The binder covers a stretch of the glucosyltransferase WfgD from Thermus where helices lie beside strands and their connecting loops. Leucines are scattered across this surface, along with arginines, aspartates and a tyrosine.

The target sequence, which may be one domain of the enzyme, is: MGPTLSVVIPTRNRPHLLRGALLSLLRQTYPAFEAVVAEDGDGEGLGVVEALGDPRLKGVWSGGRGQVAARLRALEVAQGDLVLFLDDDDLLLDPAYLYRVARALKGGAGVAYSGGLFLTPSRDIPYEPGPLGPWLLKDNRILASGTALSRKALHDLGGLDPQMGHYWDWDLWLRAYRAGLPFRYLPGPNVGVRVHGENQSYGANLEERRRDLEALMAKHGLAGIALKDHLQLALTGL

The starting design, a helical minibinder of 82 residues, is: MSLEELKEKALDVVVKTYRMLRKEQGLGEDEALEIAISIAREIMRAGGDPTMARVFLYSIKSEEDVSEEDKEVKEEMRKRLR

Here is the predicted structure of the unmutated complex.
């Protein structure tokens, strides 16, 4: 029997997108998972969980305090050996992906991650960050969706830091890297990132993202990092 | 795409999934067939959303395209999808 996975999914007022993310999990060939959906909005996400009716899907209320707090709430109830992060607007593409994550992290330590496709209205754009390198200190190349580590390792690293805001994920990867955990790149594409012609938050979130980036740099002793996102990295070829 | 086209494409994904389950995960024939068929049903459920249908027809990367050698398995799966 391989390790069990807890897939952690924050959701707020996006039931149609959440349904897609959950369907992508239900087609996975690896049966030993639970999905913990943290409802941070009006309850529509819990309605999707209930309507799908699969006993591996679980819903919890998270209190409306933002996506990092929602993930923390899901982690409180997660019981799997491994944790895998999945945003409610992202998809797992390859049906064997969870199996390959479980295989890559058999024996405990490490961070497994992959690349994917940006699914735009006009075309799919490949995103392949590749094996871990010094770039982690300069670029947030690891997609949070599809990335997994053991629940024990996450606990030992101190969990998620809500003060990192938009960079809760990069902060975690930096702490794992400094702790010496191996990073295992699973060649893709394994993650589908859905893009509508305007992802929410571009202009409206720029100041908040800049402040969060400054906080990340201060925490980790980094400097000279420009604000950019994964789609920009994909379009420029990494 | 038509329902018939979606069904045929879903069968190809199912055959590839079955091979992976047998070869990489070591499952027995009946268990692998059951899992592969359940995945086909999820593909059919997604057929009303073109983005999801396209995504769910994404092939398992480690498996070769469906060939004549897969014919008996594919036909058994077709029967079960009814």
């Amino acid at each position: 029997m391989g390790p069990t996975l807890s897939v952690v999914i924050p959701t707020r007022n996006r039931p149609h997108l959440l349904r897609g993310a959950l369907l992508s999990l239900l087609r996975q060939t690896y049966p030993a998972f639970e999905a913990v959906v943290a409802e941070d909005g009006d309850g529509e996400g819990l309605g999707v969980v209930e309507a799908l009716g699969d006993p591996r899907l679980k819903g919890v209320w998270s209190g409306g305090r933002g996506q990092v707090a929602a993930r923390l709430r899901a982690l409180e109830v997660a019981q799997g050996d491994l944790v895998l992060f999945l945003d409610d607007d992202d998809l797992l593409l390859d049906p064997a992906y969870l199996y390959r994550v479980a295989r890559a992290l058999k024996g405990g330590a490490g961070v497994a991650y992959s690349g994917g496709l940006f699914l735009t209205p006009s075309r799919d754009i490949p995103y392949e960050p590749g094996p871990l390198g010094p770039w982690l200190l300069k670029d947030n190349r690891i997609l949070a969706s599809g990335t997994a580590l053991s629940r024990k390792a996450l606990h030992d690293l101190g969990g998620l830091d809500p003060q990192m805001g938009h960079y809760w994920d990069w902060d975690l990867w930096l702490r794992a890297y400094r702790a010496g955990l191996p990073f295992r790149y699973l060649p893709g594409p394994n993650v589908g990132v859905r893009v509508h012609g305007e992802n929410q938050s571009y202009g409206a979130n720029l100041e908040e993202r800049r402040r969060d980036l400054e906080a990340l740099m201060a925490k980790h002793g980094l400097a000279g990092i420009a604000l950019k996102d994964h789609l920009q990295l994909a379009l420029t070829g990494l | 795409m038509s329902l018939e086209e979606l069904k045929e494409k879903a069968l190809d994904v199912v055959v590839k999934t079955y091979r992976m389950l047998r070869k990489e995960q070591g499952l027995g024939e009946d268990e692998a067939l059951e899992i592969a068929i359940s995945i086909a049903r999820e593909i059919m459920r997604a057929g009303g959303d073109p983005t999801m249908a396209r995504v769910f027809l994404y092939s398992i990367k480690s498996e070769e395209d469906v060939s004549e050698e897969d014919k008996e398995v594919k036909e058994e799966m077709r029967k079960r999808l009814r």

Nothing here comes from a binding experiment; every structure and every effect is a prediction. Each step edits the baseline, meaning the best design so far, and is compared with it. Edited positions always belong to the binder.

Step 1 makes I39V and R45M in helix 2 and M52L in helix 3. The starting design cannot be placed reliably on the target, so the old contacts are unknown. Predicted binding is improved, and all three edits enter the baseline. Val39 now rests against target Arg27, Met45 lies on target Leu23 and makes a backbone hydrogen bond with Arg19, and Leu52 covers target Gly20, Leu23 and Leu91. Nonpolar side chains probably suit this leucine-rich patch, though no single edit can take the credit.

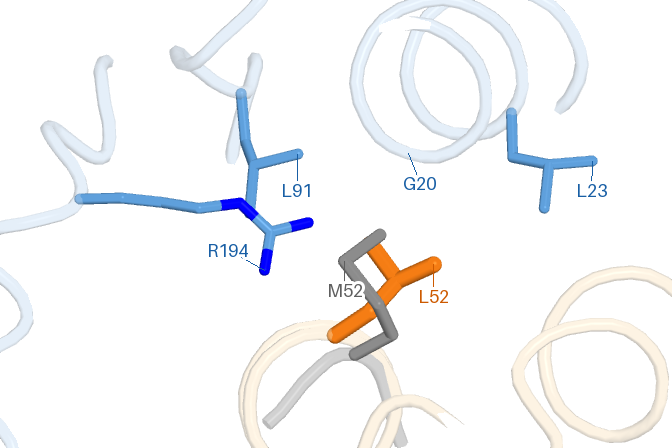
M52L is shown with the old side chain in gray, the new one in orange, and target Gly20, Leu23, Leu91 and Arg194 in blue. Only one of the repeated predictions is pictured each time, with dashes for its possible hydrogen bonds; some don't hold up in repeat predictions, and the text doesn't count them.

Step 2 makes E24L in helix 1, where Glu24 forms a salt bridge with target Arg100 and meets Tyr99 through packing and a backbone hydrogen bond. The edit is predicted to be harmful and is dropped. The variant has no dependable placement; perhaps a greasy side chain is a poor match for this charged neighborhood.

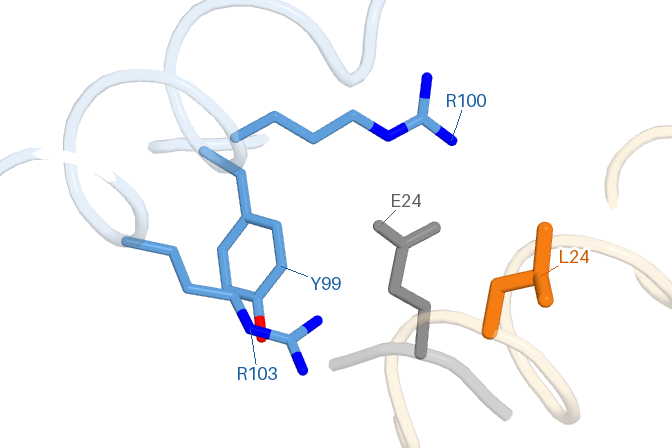
E24L is overlaid on the baseline's pose beside target Tyr99, Arg100 and Arg103.

Step 3 makes F56E in helix 3. The ring of Phe56 lies against target Leu23, Ser24 and Arg27. Predicted affinity is much lower, so Phe56 stays. No clear binding arrangement remains. The likely cost is twofold: a broad packing surface disappears, and a carboxylate would have to give up water to sit beside a leucine.

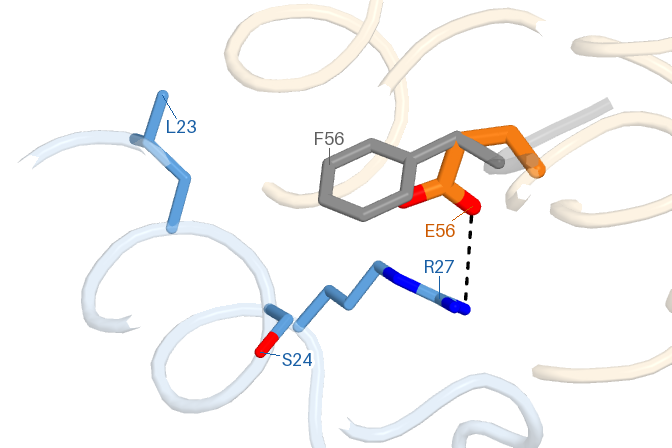
F56E appears with target Leu23, Ser24 and Arg27.

Step 4 makes L52F, changing the binder leucine that covers target Gly20, Leu23 and Leu91. Predicted binding is sharply reduced, and the leucine is kept. The new contacts are uncertain, but since both side chains are hydrophobic, shape is the probable issue. A rigid ring may not fit where the smaller leucine approaches the target helix.

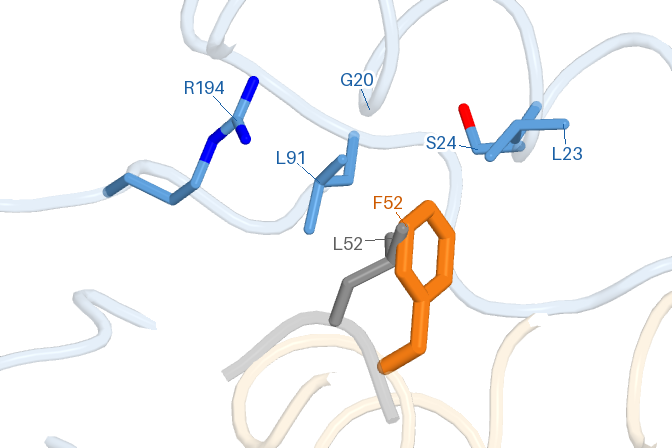
L52F is drawn among target Gly20, Leu23, Ser24 and Leu91.

Step 5 pairs E42V with M45R in helix 2. Glu42 leans on target Leu26 and Arg27, while Met45 touches target Leu23 and has its backbone hydrogen bond with Arg19. The pair is predicted to be harmful and is set aside. The binder's position becomes uncertain. Returning a charged arginine to the vicinity of target Leu23 could be responsible, but its effect cannot be separated from the valine's.

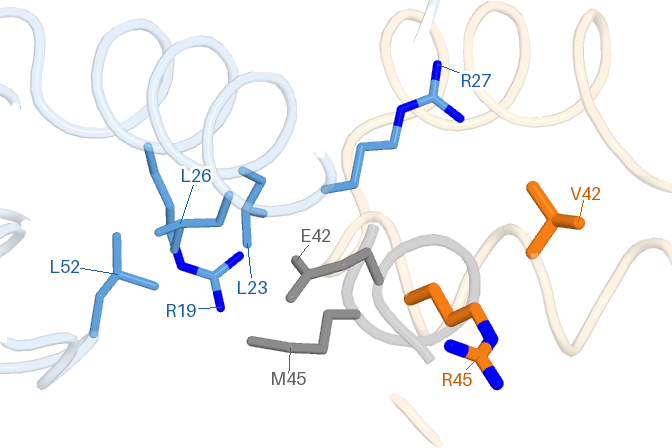
M45R and E42V are shown with the target's Arg19, Leu23, Leu26, Arg27 and Leu52.

Step 6 combines D49E, R54E and K61R. Asp49, in the loop before helix 3, forms a salt bridge with target Arg194, and Arg54, within that helix, forms one with target Asp124. Lys61, in the following loop, only grazes target Asp94, Pro187, Gly188 and Asn190. Predicted affinity is far lower, and the baseline stands. There is no trustworthy complex to inspect. Reversing the charge opposite target Asp124 is a natural suspect, although the other edits may contribute.

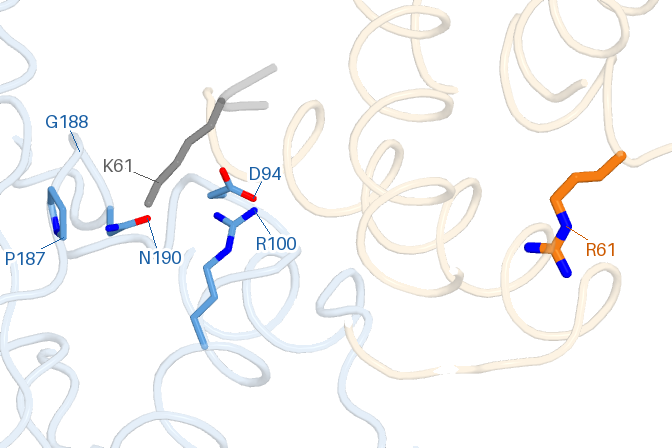
K61R is overlaid on the baseline's pose near target Asp94, Pro187, Gly188 and Asn190.

Step 7 makes V55F in helix 3, where Val55 sits among target Leu91, Leu93 and Leu119. This is predicted to be very harmful and is discarded. The variant finds no well-defined seat on the target. A hydrophobic site is not necessarily a roomy one, and the ring probably holds the helix away from these leucines.

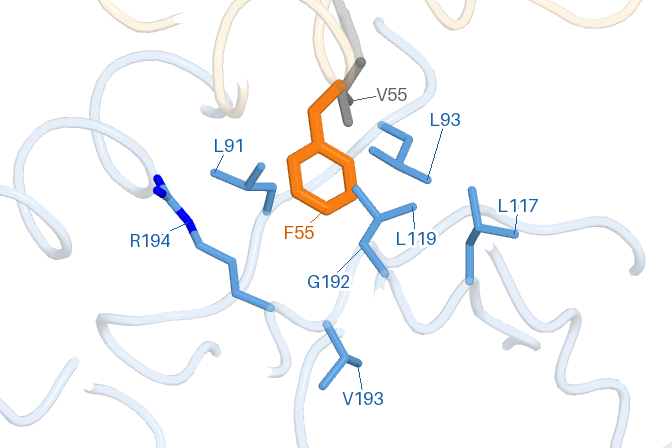
V55F is seen against target Leu91, Leu93, Leu117 and Leu119.

Step 8 makes D49E and R54K, at the residues that pair with target Arg194 and Asp124, respectively. Predicted binding is greatly reduced, so neither edit is kept. Although both charges are preserved, the binder can no longer be positioned with confidence. This suggests that geometry matters for at least one salt bridge: glutamate reaches farther than aspartate, and lysine lacks arginine's flat array of hydrogen bond donors.

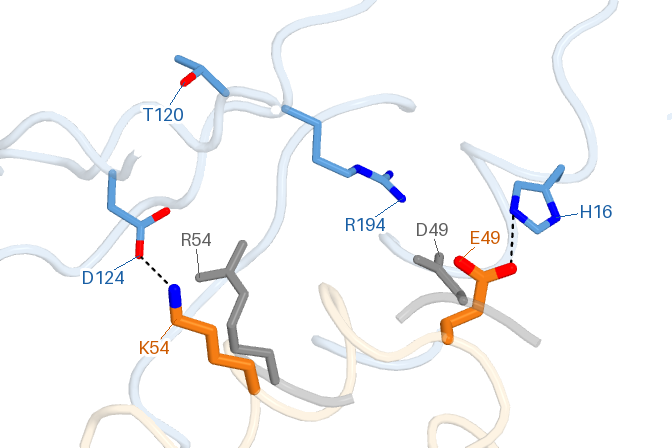
R54K and D49E appear with target His16, Thr120, Asp124 and Arg194.

Step 9 makes Q25F in helix 1. Gln25 hydrogen bonds to target Thr29 and lies against Tyr99. Predicted affinity is much lower, and the glutamine remains. With no reliable model of the new contacts, a plausible reading is that this site prefers a slim, polar side chain to a bulky ring that cannot replace the hydrogen bond.

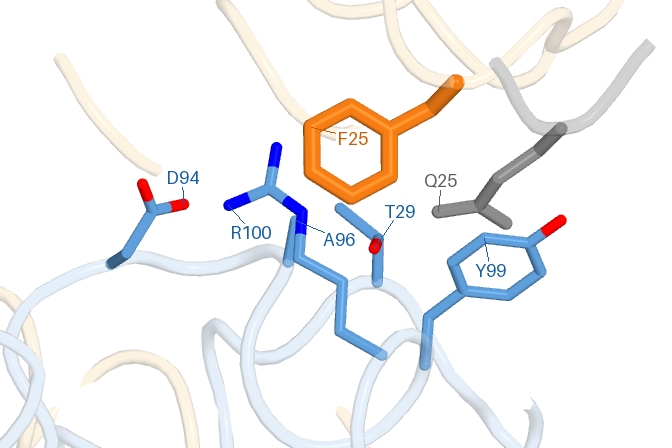
Q25F is overlaid on the baseline's pose with target Thr29, Ala96 and Tyr99.

Step 10 joins V55L to S59G. Val55 contacts target Leu91, Leu93 and Leu119. Ser59, in the loop after helix 3, touches target Leu93 and hydrogen bonds to its backbone and to Arg27. Together the edits are predicted to be very harmful, and both are dropped. The complex is again poorly defined. Crowding by the larger leucine, loss of the serine hydroxyl or the flexibility of glycine could each play a part.

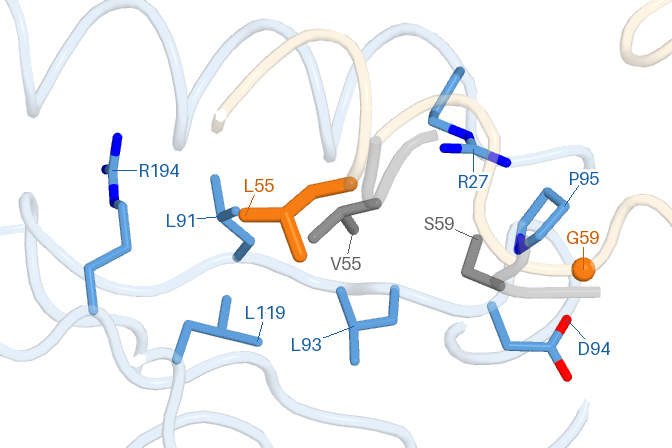
V55L and S59G are drawn with target Arg27, Leu91, Leu93 and Leu119.

Step 11 makes E42I, at the helix 2 glutamate that leans on target Leu26 and Arg27. Predicted binding is greatly improved, and Ile42 joins the baseline. It keeps those contacts and also reaches target Leu23. Despite the nearby arginine, the glutamate seems to have served mainly as a packing surface, a job that isoleucine can do without bringing a charge up to the leucines.

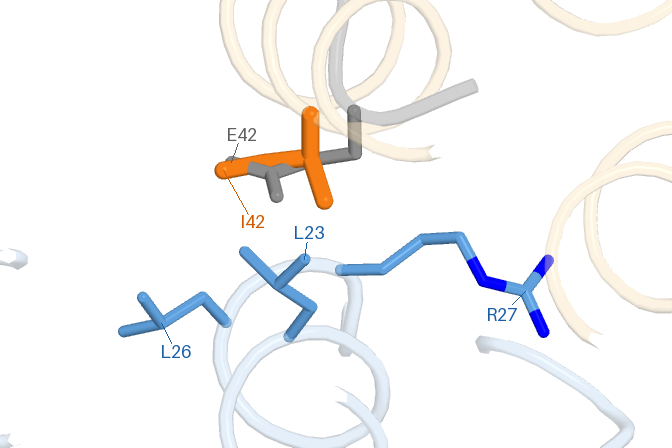
E42I is shown beside target Leu23, Leu26 and Arg27.

Step 12 makes V55A, trimming the side chain that faces target Leu91, Leu93 and Leu119. Predicted affinity is higher, and the edit is carried forward. Ala55 only brushes those leucines and target Arg27, and binder Ser59 loses its hold on target Arg27 and Leu93. In exchange, binder Arg54 gains a hydrogen bond to the backbone of target Thr120, and binder Tyr58 settles on target Leu117 and Pro189. The small residue apparently lets helix 3 reseat itself, so that the benefit arrives through its neighbors.

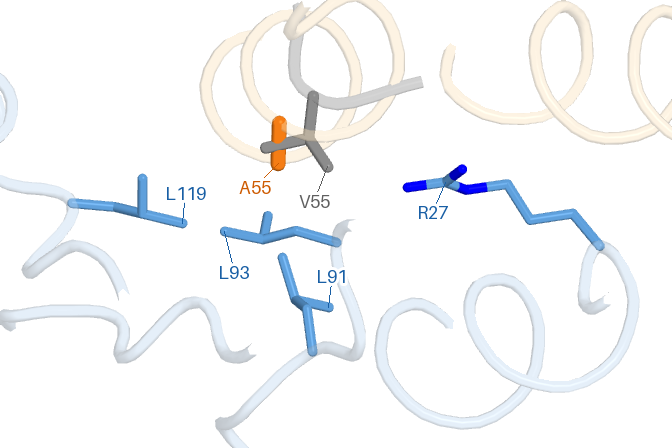
V55A appears with target Arg27, Leu91, Leu93 and Leu119.

Step 13 makes L21Y in helix 1, where Leu21 rests on target Thr29. The edit is predicted to be harmful, so the leucine stays. Tyr21 still touches Thr29 and adds a hydrogen bond to its backbone, while binder Glu24 loses its contacts with target Tyr99 and Arg100. The larger ring may displace helix 1, and an added hydrogen bond evidently does not guarantee a gain.

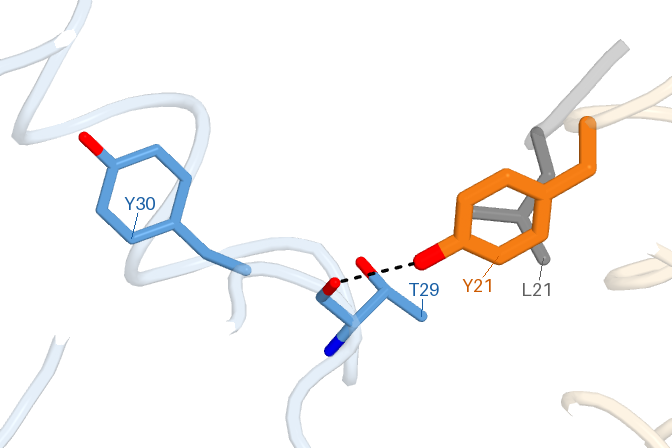
L21Y is seen next to target Thr29 and Tyr30.

Step 14 combines Q25Y and L52S. Gln25 hydrogen bonds to target Thr29 and touches Tyr99, while binder Leu52 at this stage covers target Gly20 and Leu91. Predicted binding is reduced, and the baseline holds. Tyr25 stays against Tyr99 but loses the hydrogen bond. Ser52 trades its packing for a hydrogen bond to target Arg194, which binder Thr51 now also touches, and binder Glu24 disengages from target Tyr99 and Arg100. The new contacts probably fail to repay the lost hydrophobic cover, though either edit could carry the cost.

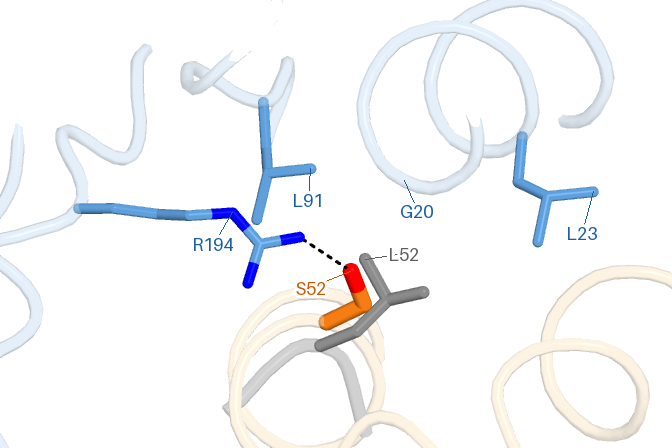
L52S is drawn with target Gly20, Leu23, Leu91 and Arg194.

Step 15 makes L21N in helix 1 and I35D in helix 2. Both old side chains lie against target Thr29. Predicted affinity is lower, and neither edit is retained. Asn21 keeps the contact, but Asp35 scarcely reaches it. Binder Thr17 gains contact with target Pro95, while binder Met20 and Glu24 lose their packing against target Ala96 and Tyr99, respectively. The threonine seems better served by nonpolar neighbors at one or both edited positions.

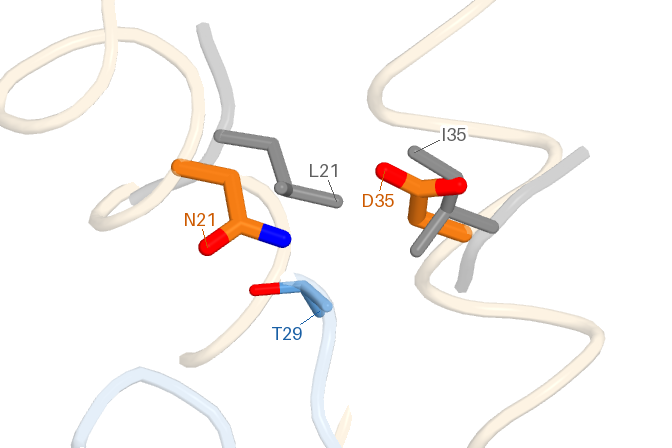
L21N and I35D are shown around target Thr29.

Step 16 pairs I43L with F56T. Ile43, in helix 2, only skims target Arg27, whereas Phe56 spans target Leu23, Ser24 and Arg27. The pair is predicted to be very harmful and is rejected. Leu43 now presses on Arg27, but Thr56 retains only a faint contact with it. Binder Thr51 and Leu52 pick up target Arg194 and Leu23, respectively; binder Ile35 leaves target Thr29, and binder Glu24 loses its packing and salt bridge. Read alongside F56E, the missing ring is the likeliest cause.

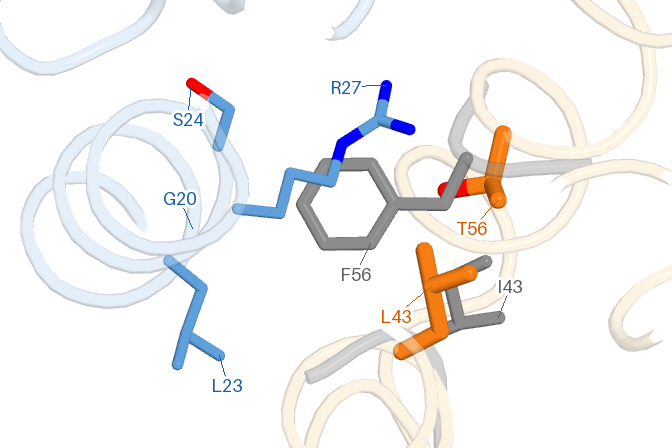
F56T and I43L appear with target Gly20, Leu23, Ser24 and Arg27.

Step 17 makes E24D, shortening the glutamate that engages target Tyr99 and Arg100. Predicted binding is essentially unchanged, and the baseline keeps Glu24. Asp24 hardly meets Tyr99 and makes neither the salt bridge nor the backbone hydrogen bond. Those contacts therefore look dispensable, and the penalty for E24L more likely reflects replacing an acidic residue with a nonpolar one.

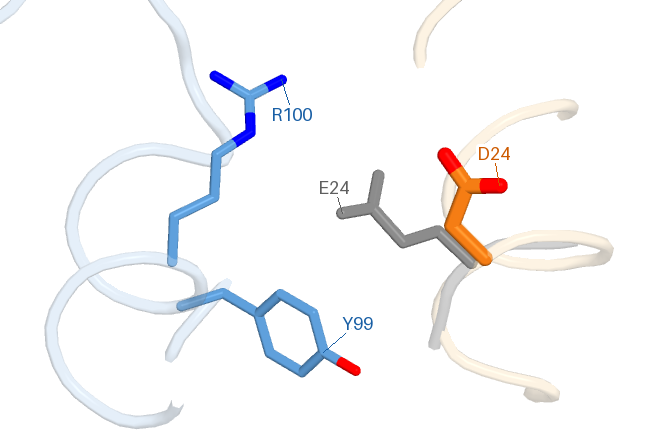
E24D is drawn beside target Tyr99 and Arg100.

Step 18 combines M20E and D65P. Met20, in helix 1, lies on target Thr29 and Ala96, while the loop residue Asp65 has no lasting contact with the target. The pair is predicted to be helpful and enters the baseline. Glu20 gives up that packing and sits near the like charge of target Asp94, Pro65 finds no consistent partner, and binder Glu24 loses its contacts with target Tyr99 and Arg100. These contacts do not explain the gain. Proline might stiffen its loop, but neither edit is tested alone.

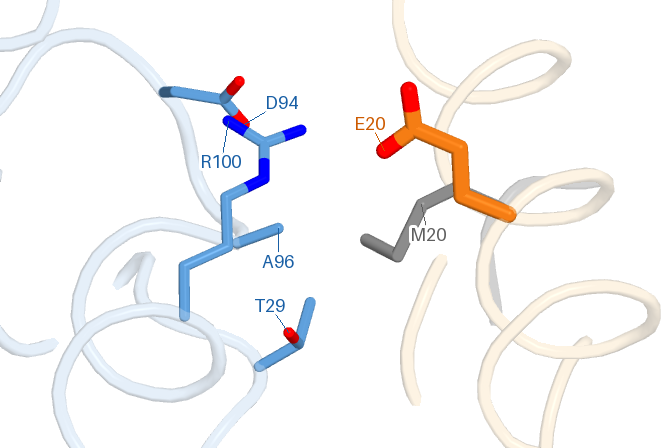
M20E is shown with target Thr29, Asp94, Ala96 and Arg100.

This baseline is the best design overall, with predicted binding greatly improved over the start and a confidently modelled interface. It carries M20E, I39V, E42I, R45M, M52L, V55A and D65P.

Its sequence is: MSLEELKEKALDVVVKTYRELRKEQGLGEDEALEIAISVARIIMMAGGDPTLARAFLYSIKSEEPVSEEDKEVKEEMRKRLR

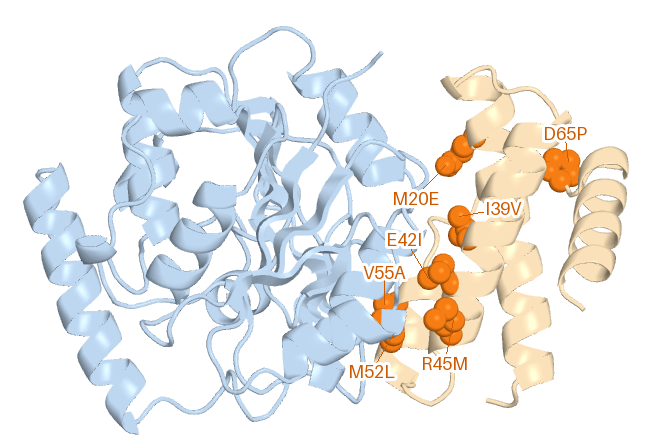
The whole final complex has the target in pale blue, the binder in pale orange, and the side chains that differ from the start as orange spheres.

The predictions favor a binder that lays fitted nonpolar side chains over the target helix running through Gly20, Leu23, Leu26 and Arg27, and over nearby Leu91. Binder Ile42, Leu52 and Phe56 carry this core, supported by Val39 and Met45. Size matters as much as hydrophobicity: position 56 favors its aromatic ring, position 52 a leucine, and position 55 a small alanine, which appears to let binder Tyr58 reach target Leu117 and Pro189.

Around that core, the predictions favor keeping binder Asp49 and Arg54 opposite target Arg194 and Asp124, aliphatic Leu21 and Ile35 against target Thr29, and a polar Gln25 beside target Tyr99. Binder position 24 accepts either acidic residue, while Glu20 and Pro65 are supported only as a pair. The changes to avoid in the binder are aromatic rings at 21, 25, 52 or 55, a leucine at 24, charged or small polar replacements in the hydrophobic core, and swapping both salt-bridging residues, even for others of the same charge.